# Tuning a nanobody against an Lrp/AsnC family regulator

The target is an Lrp/AsnC family transcriptional regulator from Aggregatibacter actinomycetemcomitans, or possibly one domain of it: VRFIQVFADSIIPNFYVVYFLYWKDQHALHPKKLNCNLLVYVQGTFFEEDPELKERFIFEVKLIPQITECHLMAGSYDFILKMWVSDLEEFNSIKNKYLTKDIGIKTLKSEVSLKTVKSTTELPL

The starting binder is a 116-residue nanobody: QVQLVESGGGLVQPGGRLRLSCAASGFTDDDYIMQWYRQSPGTERELVAAINGLNGRTDYGDSVKGRFTISRDNAKTTVYLEMNSLKPEDTATYYCSARYKGKYYWGRGTQVTVSS

Modelled complex:
């Protein structure tokens, strides 16, 4: 495995571009993937508490179809997003347009999923 | 350059309806998020409804869900708030806001008063 560690956003273009192009070439014959070729998890923190900025964050996240989950977290980061995008260019576009200081976001850390080992909506009994 | 102008406010009886409009100028595409906020004197400003201009997705505050509908007309670059089953608690100044090309813009507000 070449890499599975989390990269800072400034590193994403170099390593993920090479990995993404390899992945995309393997799936070039699958245009019906609904433009969901890349799964990215984004962690972040907010600036100081501002109820209006937090409310903006919540509303705007709900309006972005590429964000399929958003959780407000306790601990070392304040939120986590699950995102499905067609490629890294789409991811960066969404990040630059929406995931900004104007909705209270201080820091972001993005992680590309290499393989989904398990995914279910069933709750344990 | 980017300007937002609200209209459609007024006085209405409880149970009545109103339609607010927010006309935007200075947009060159439909890649915006537009929002309605409201504020009564002595209260904090409340986000009421939002719409994504590209795809038409909407969301609502709990206090208005089921009664208010936000919609868009991109040919006119205008967003509407259809307010039904109005209550005295809906009395407020309603502000249009837009997120466009990474920046926020605000209108001047329009007054809605729900009273018998």
């Amino acid at each position: 495995v070449r890499f599975i560690q989390v990269f800072a956003d400034s590193i994403i273009p170099n390593f993920y571009v090479v990995y993404f192009l390899y992945w995309k070439d393997q799936h070039a014959l699958h245009p019906k993937k609904l433009n969901c070729n890349l799964l990215v998890y984004v962690q972040g923190t907010f600036f100081e508490e501002d109820p209006e900025l937090k409310e903006r964050f919540i509303f705007e996240v709900k309006l972005i179809p590429q964000i399929t989950e958003c959780h407000l977290m306790a601990g070392s980061y304040d939120f986590i997003l699950k995102m499905w995008v067609s490629d890294l260019e789409e991811f960066n576009s969404i990040k630059n347009k929406y995931l900004t200081k104007d909705i209270g976001i201080k820091t972001l850390k993005s992680e590309v999923s290499l393989k989904t080992v398990k995914s279910t909506t069933e709750l344990p009994l | 350059q980017v300007q937002l102008v609200e209209s459609g406010g007024g006085l209405v009886q409880p149970g009545g309806r109103l339609r607010l409009s927010c006309a935007a100028s200075g947009f060159t595409d439909d890649d915006y998020i537009m929002q309605w906020y409201r504020q009564s004197p002595g209260t904090e400003r409340e986000l009421v409804a939002a719409i994504n201009g590209l795809n038409g997705r909407t969301d609502y505050g709990d206090s208005v869900k089921g009664r208010f509908t936000i919609s868009r007309d991109n040919a006119k670059t205008t967003v509407y708030l259809e307010m039904n089953s109005l209550k005295p608690e809906d009395t407020a100044t309603y502000y249009c806001s837009a997120r466009y090309k990474g920046k926020y813009y605000w209108g001047r507000g329009t007054q809605v008063t729900v009273s018998s």

The site is mostly helical. One target stretch, Glu52 to Pro65, mixes charged residues such as Arg56 and Glu60 with hydrophobic Phe59 and Leu63. Another, Asn96 to Ile103, includes Lys97 and Tyr98.

Numbering runs sequentially along each chain, without an antibody scheme, and residues belong to the binder unless marked as the target's. Every structure and binding outcome here is computed rather than measured. Each design modifies the best so far, called the incumbent, and is compared with it.

## R99F and G102W

In CDR3, Arg99 forms a salt bridge with target Glu60 and hydrogen bonds to target Lys97, Tyr98 and Thr100. Gly102 grazes target Lys97 and Asp102. Do R99F and G102W improve the predicted affinity?

No, it drops sharply, and no reliable pose emerges. The aromatic rings may crowd this polar patch, though either change could be responsible.

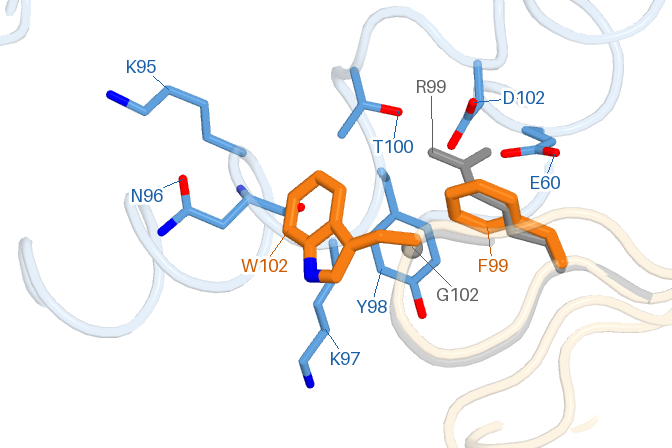
R99F and G102W on the earlier pose near target Glu60, Lys97 and Tyr98, with old side chains gray, new ones orange and target residues blue. These views use one predicted model apiece and draw its polar contacts as dashes; a bond that most other predictions lack is treated as absent in the text.

## D31E and N52D

Asp31 in CDR1 pairs with target Lys97 and hydrogen bonds to target Tyr98, while Asn52 in CDR2 bonds to the backbone of target Leu63. Is modelled binding enhanced by D31E with N52D?

No, it is essentially unaltered. Glu31 only brushes target Lys97, but Asp52 takes over the salt bridge and the bond to target Tyr98. The contacts seem to have moved without a net gain, and the starting design stays.

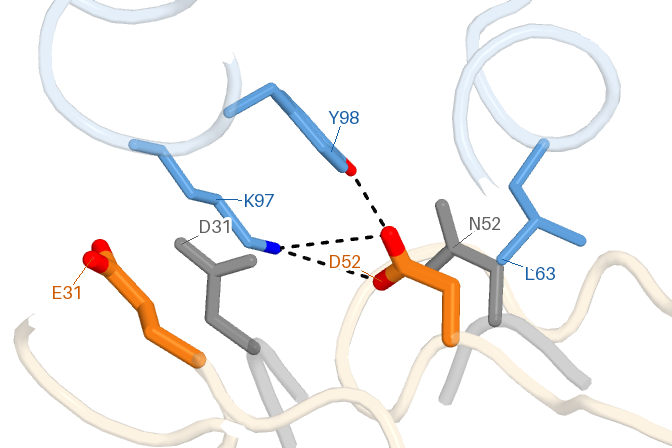
D31E and N52D beside target Leu63, Lys97 and Tyr98.

## D31Y and R99T

Asp31 and Arg99 form salt bridges with target Lys97 and Glu60, respectively. Is the D31Y, R99T variant predicted to hold on more tightly?

Seemingly yes, and it becomes the incumbent. Tyr31 rests against target Lys97, and Thr99 hydrogen bonds to target Arg56 and Glu60. Gln35 and Ser97 also gain bonds to target Arg56. Removing a long, positive side chain may help that arginine settle in, though neither change is tested alone.

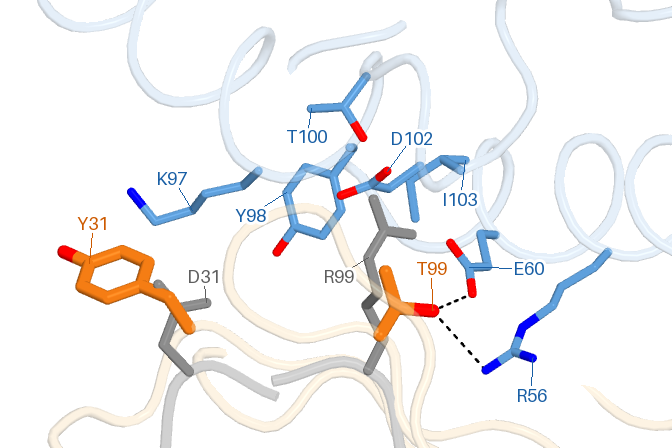
D31Y and R99T with target Arg56, Glu60, Lys97 and Tyr98.

## N52T and A98G

Asn52 bonds to the backbone of target Leu63, and the backbone of Ala98 in CDR3 bonds to target Arg56. Do N52T and A98G raise the computed affinity?

No, it falls steeply, leaving the pose uncertain. Threonine may not reach as asparagine does, or glycine may loosen the base of CDR3.

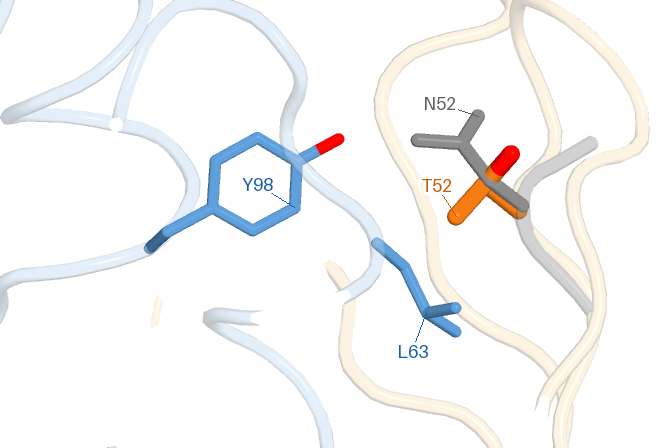
N52T on the earlier pose, beside target Leu63 and Tyr98.

## A50I and T99N

Ala50 in CDR2 sits against target Phe59, while Thr99 bonds to target Arg56 and Glu60. Is predicted binding enhanced by A50I with T99N?

No, it is greatly diminished, with no dependable structure to inspect. Isoleucine may be too large for the space, and asparagine may miss threonine's bonding geometry.

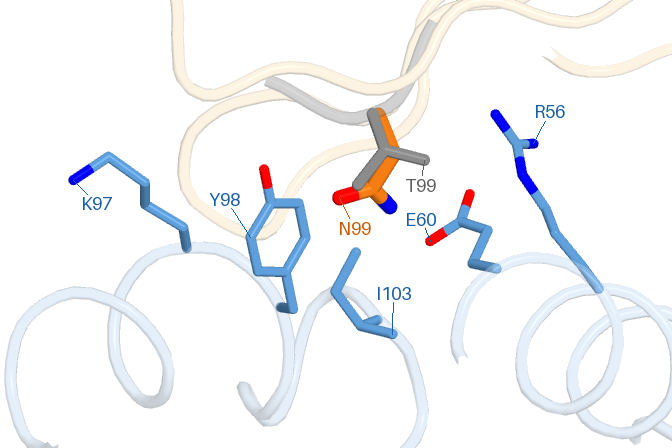
T99N on the earlier pose, near target Arg56 and Glu60.

## Y31P and L54E

Tyr31 leans on target Lys97, while Leu54 in CDR2 has no lasting contact. Do Y31P and L54E tighten the modelled grip?

Seemingly not; it loosens. Glu54 gains a salt bridge to target Lys97, but Pro31 makes no steady contact, and Ala98 and Thr99 lose their bonds to target Arg56. The new charge pair apparently cannot cover those losses.

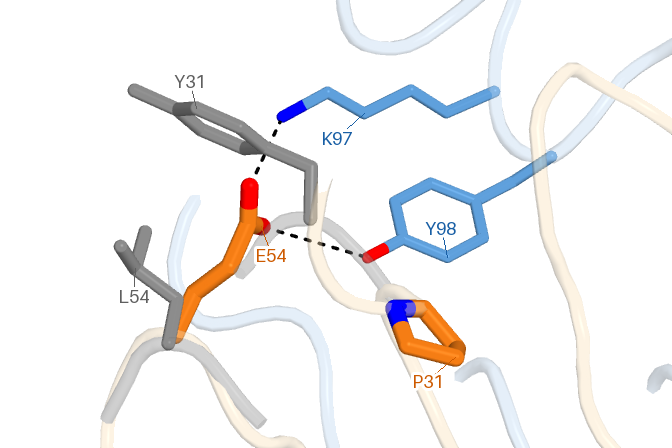
Y31P and L54E near target Lys97 and Tyr98, with the old binder laid onto the new pose.

## I51T and T58G

Ile51 and Thr58, both in CDR2, only skim target Leu63. Would I51T and T58G improve the predicted affinity?

No, it drops a long way, and the binder cannot be placed reliably. Such faint contacts do not explain this; the residues may instead support the loop's shape.

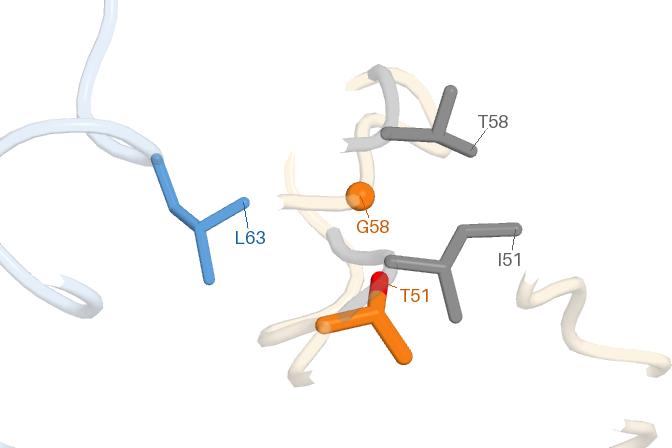
I51T and T58G beside target Leu63.

## N55G and S97D

Asn55 in CDR2 brushes target Leu63 and Pro65, and Ser97 in CDR3 hydrogen bonds to target Arg56. Is computed binding enhanced by N55G with S97D?

No, it is much diminished, and no clear pose forms. Aspartate beside arginine looks attractive, but this spot may only suit a small side chain. The new glycine could also unsettle CDR2.

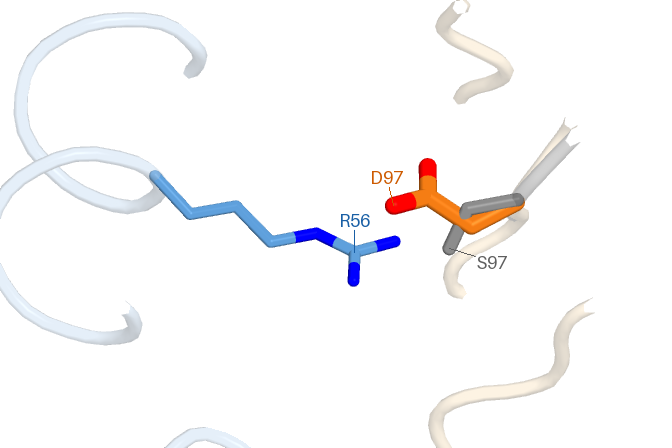
S97D on the earlier pose, beside target Arg56.

## Q35W and Y104K

Gln35 in CDR1 bonds to target Arg56 and Glu60. Tyr104 in CDR3 lies against target Leu53, Arg56 and Ile103. Is the Q35W, Y104K variant expected to hold on more tightly?

Seemingly not; its predicted grip loosens greatly, with no settled pose. Tryptophan may disrupt the polar network, and lysine would bring positive charge near target Arg56.

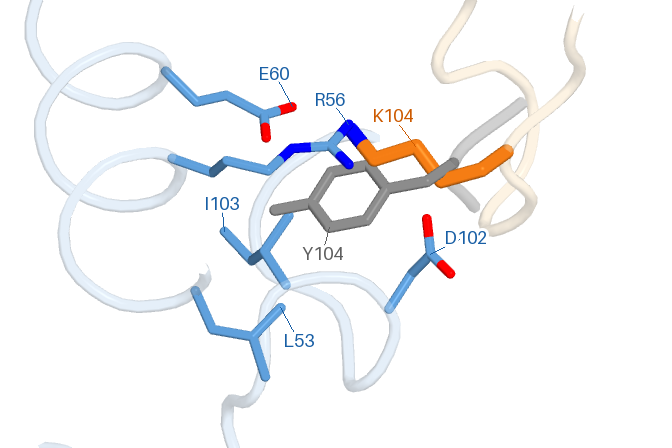
Y104K with target Leu53, Arg56 and Ile103.

## K101D and Y104I

Lys101 in CDR3 grazes target Asn96 and Lys97. Tyr104, besides its packing, bonds to the backbone of target Ile103. Do K101D and Y104I improve the modelled affinity?

Yes, it improves, making this the incumbent. Ile104 loses that bond but still packs against target Arg56 and Ile103, and Thr99 now reaches the latter too. Asp101 hardly contacts the target, though its charge may suit nearby target Lys97. The credit could belong to either change.

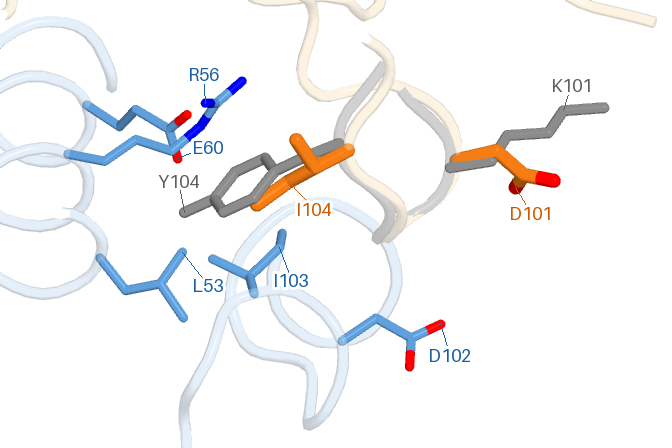
The K101D, Y104I design near target Leu53, Arg56 and Ile103.

## I33V, N52Y and D101N

Ile33 in CDR1 nestles among target Glu60, Leu63, Ile64 and Tyr98. Asn52 bonds to target Leu63, and Asp101 skims target Asn96. Is predicted binding enhanced by I33V, N52Y and D101N?

No, it is severely diminished, and the pose is unresolved. Valine may underfill a central contact, or tyrosine may overcrowd its edge.

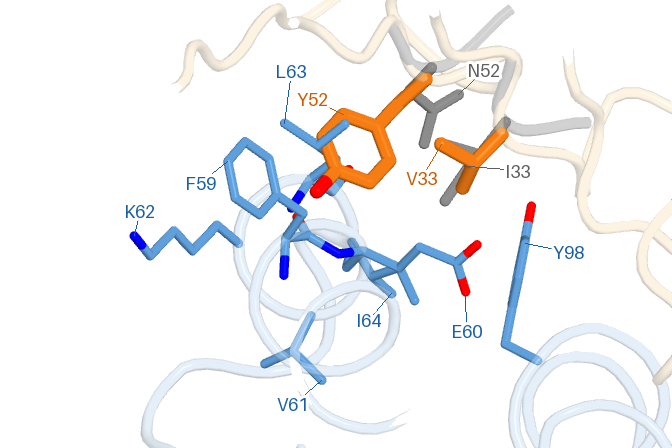
I33V and N52Y on the earlier pose, near target Glu60, Leu63, Ile64 and Tyr98.

## Y31D and I104Y

Tyr31 contacts target Lys97, and Ile104 contacts target Arg56 and Ile103. Do the reversions Y31D and I104Y tighten the computed grip?

Seemingly not; it stays similar, so the incumbent remains. Asp31 recovers its bonds to target Lys97 and Tyr98, and Tyr104 its bond to target Ile103. Both positions may accept either residue, or opposing effects may cancel.

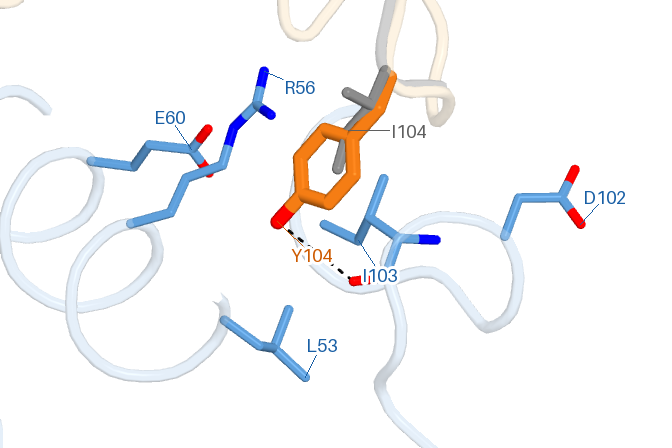
I104Y beside target Leu53, Arg56 and Ile103.

## Y31G and S97N

Tyr31 rests on target Lys97, and Ser97 bonds to target Arg56. Do Y31G and S97N raise the predicted affinity?

No, it drops heavily. The Gly31 backbone bonds to target Tyr98, and Asn97 still bonds to target Arg56, but Ala98 loses its bond to that arginine. The contacts hardly explain so large a fall; crowding at position 97 or a floppier CDR1 may contribute.

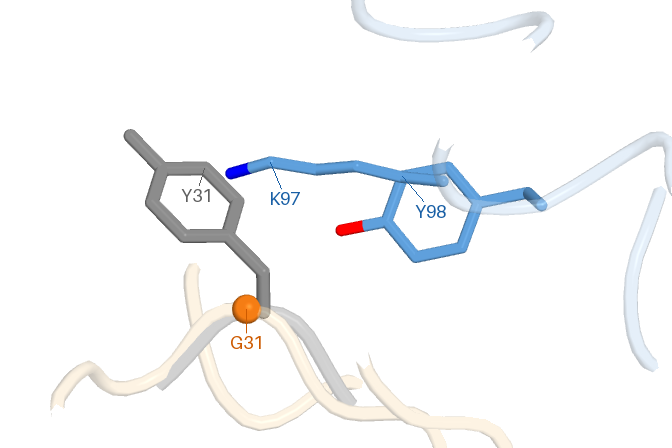
Y31G with target Lys97 and Tyr98.

## N55L, D59E and S97R

Asn55 lightly touches target Leu63 and Pro65. Asp59 in CDR2 lies against target Phe59 and pairs with target Lys62, while Ser97 bonds to target Arg56. Is modelled binding enhanced by N55L, D59E and S97R?

No, it is far weaker, without a trustworthy pose. An arginine facing target Arg56 is a plausible cause, given its bulk and like charge, but it is not tested alone.

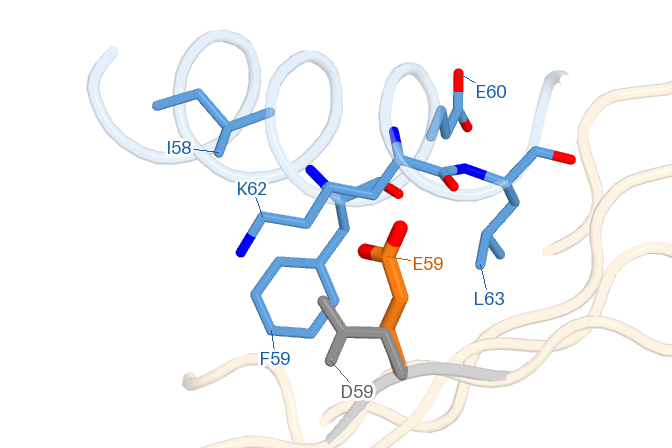
D59E on the earlier pose, near target Phe59 and Lys62.

## Q35R and G102A

Gln35 bonds to target Arg56 and Glu60, and the Gly102 backbone now bonds to target Lys97 and Thr100. Is the Q35R, G102A variant predicted to hold on more tightly?

Seemingly not; its modelled grip loosens drastically, and no convincing complex appears. Arg35 may repel target Arg56, and the loop may need a backbone shape that favors glycine.

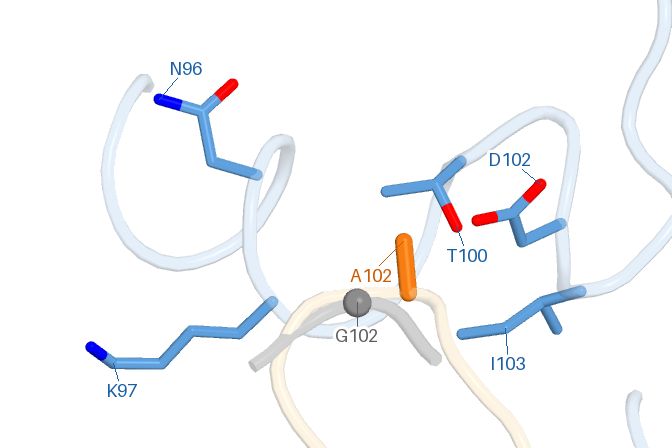
G102A on the earlier pose, beside target Lys97 and Thr100.

## Y31D, Q35E and T58S

Tyr31 lies on target Lys97, Gln35 bonds to target Arg56 and Glu60, and Thr58 grazes target Leu63. Do Y31D, Q35E and T58S improve the computed affinity?

Yes, it improves, and all three are kept. Glu35 forms a salt bridge with target Arg56, despite sitting near the like charge of target Glu60. Asp31 regains its salt bridge with target Lys97 and, along with the Tyr32 backbone, bonds to target Tyr98. Ser58 stays peripheral. The new charge pairs plausibly outweigh the loss of Ala98's bond to target Arg56, though no single change is isolated.

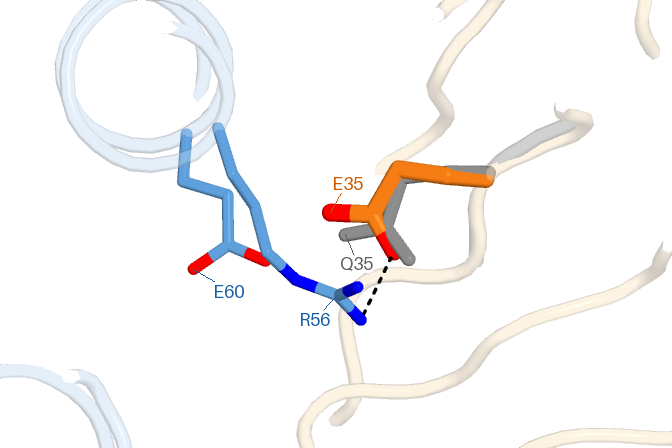
Q35E with target Arg56 and Glu60.

## What this target wants

That last design is the best overall, and is predicted to bind far better than the start. It carries Q35E, T58S, R99T, K101D and Y104I, with position 31 back at aspartate: QVQLVESGGGLVQPGGRLRLSCAASGFTDDDYIMEWYRQSPGTERELVAAINGLNGRSDYGDSVKGRFTISRDNAKTTVYLEMNSLKPEDTATYYCSATYDGKIYWGRGTQVTVSS

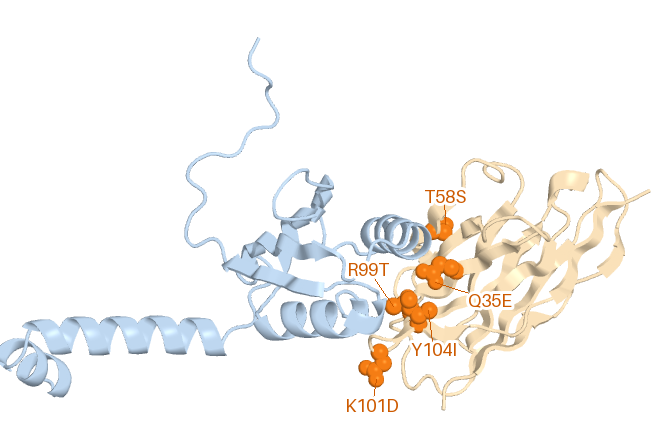
The final complex, with the target pale blue, the binder pale orange and side chains that differ from the start as orange spheres.

The predictions favor surrounding target Arg56 with an acidic Glu35, the small hydroxyl side chains of Ser97 and Thr99, and a hydrogen bond from framework Tyr37. Isoleucine or tyrosine at position 104 packs alongside.

They also favor keeping the hydrophobic contacts of Ile33 with target Leu63, Ile64 and Tyr98, and of Leu47 with target Phe59. Around these, Asp31, Arg45 and Asp59 pair with target Lys97, Glu52 and Lys62, respectively, although tyrosine also serves at 31. Asparagine or aspartate fits at 52, and Gly102 lays its backbone against the target.

Because the changes come in groups, the warnings are inferences. The predictions disfavor bulky or positive residues at 35, anything larger than serine at 97, phenylalanine or asparagine at 99, lysine at 104, and added bulk at 50 or 102. Every design that introduces a glycine also fares much worse, so even a loop residue that scarcely meets the target may be worth keeping for the shape it supports.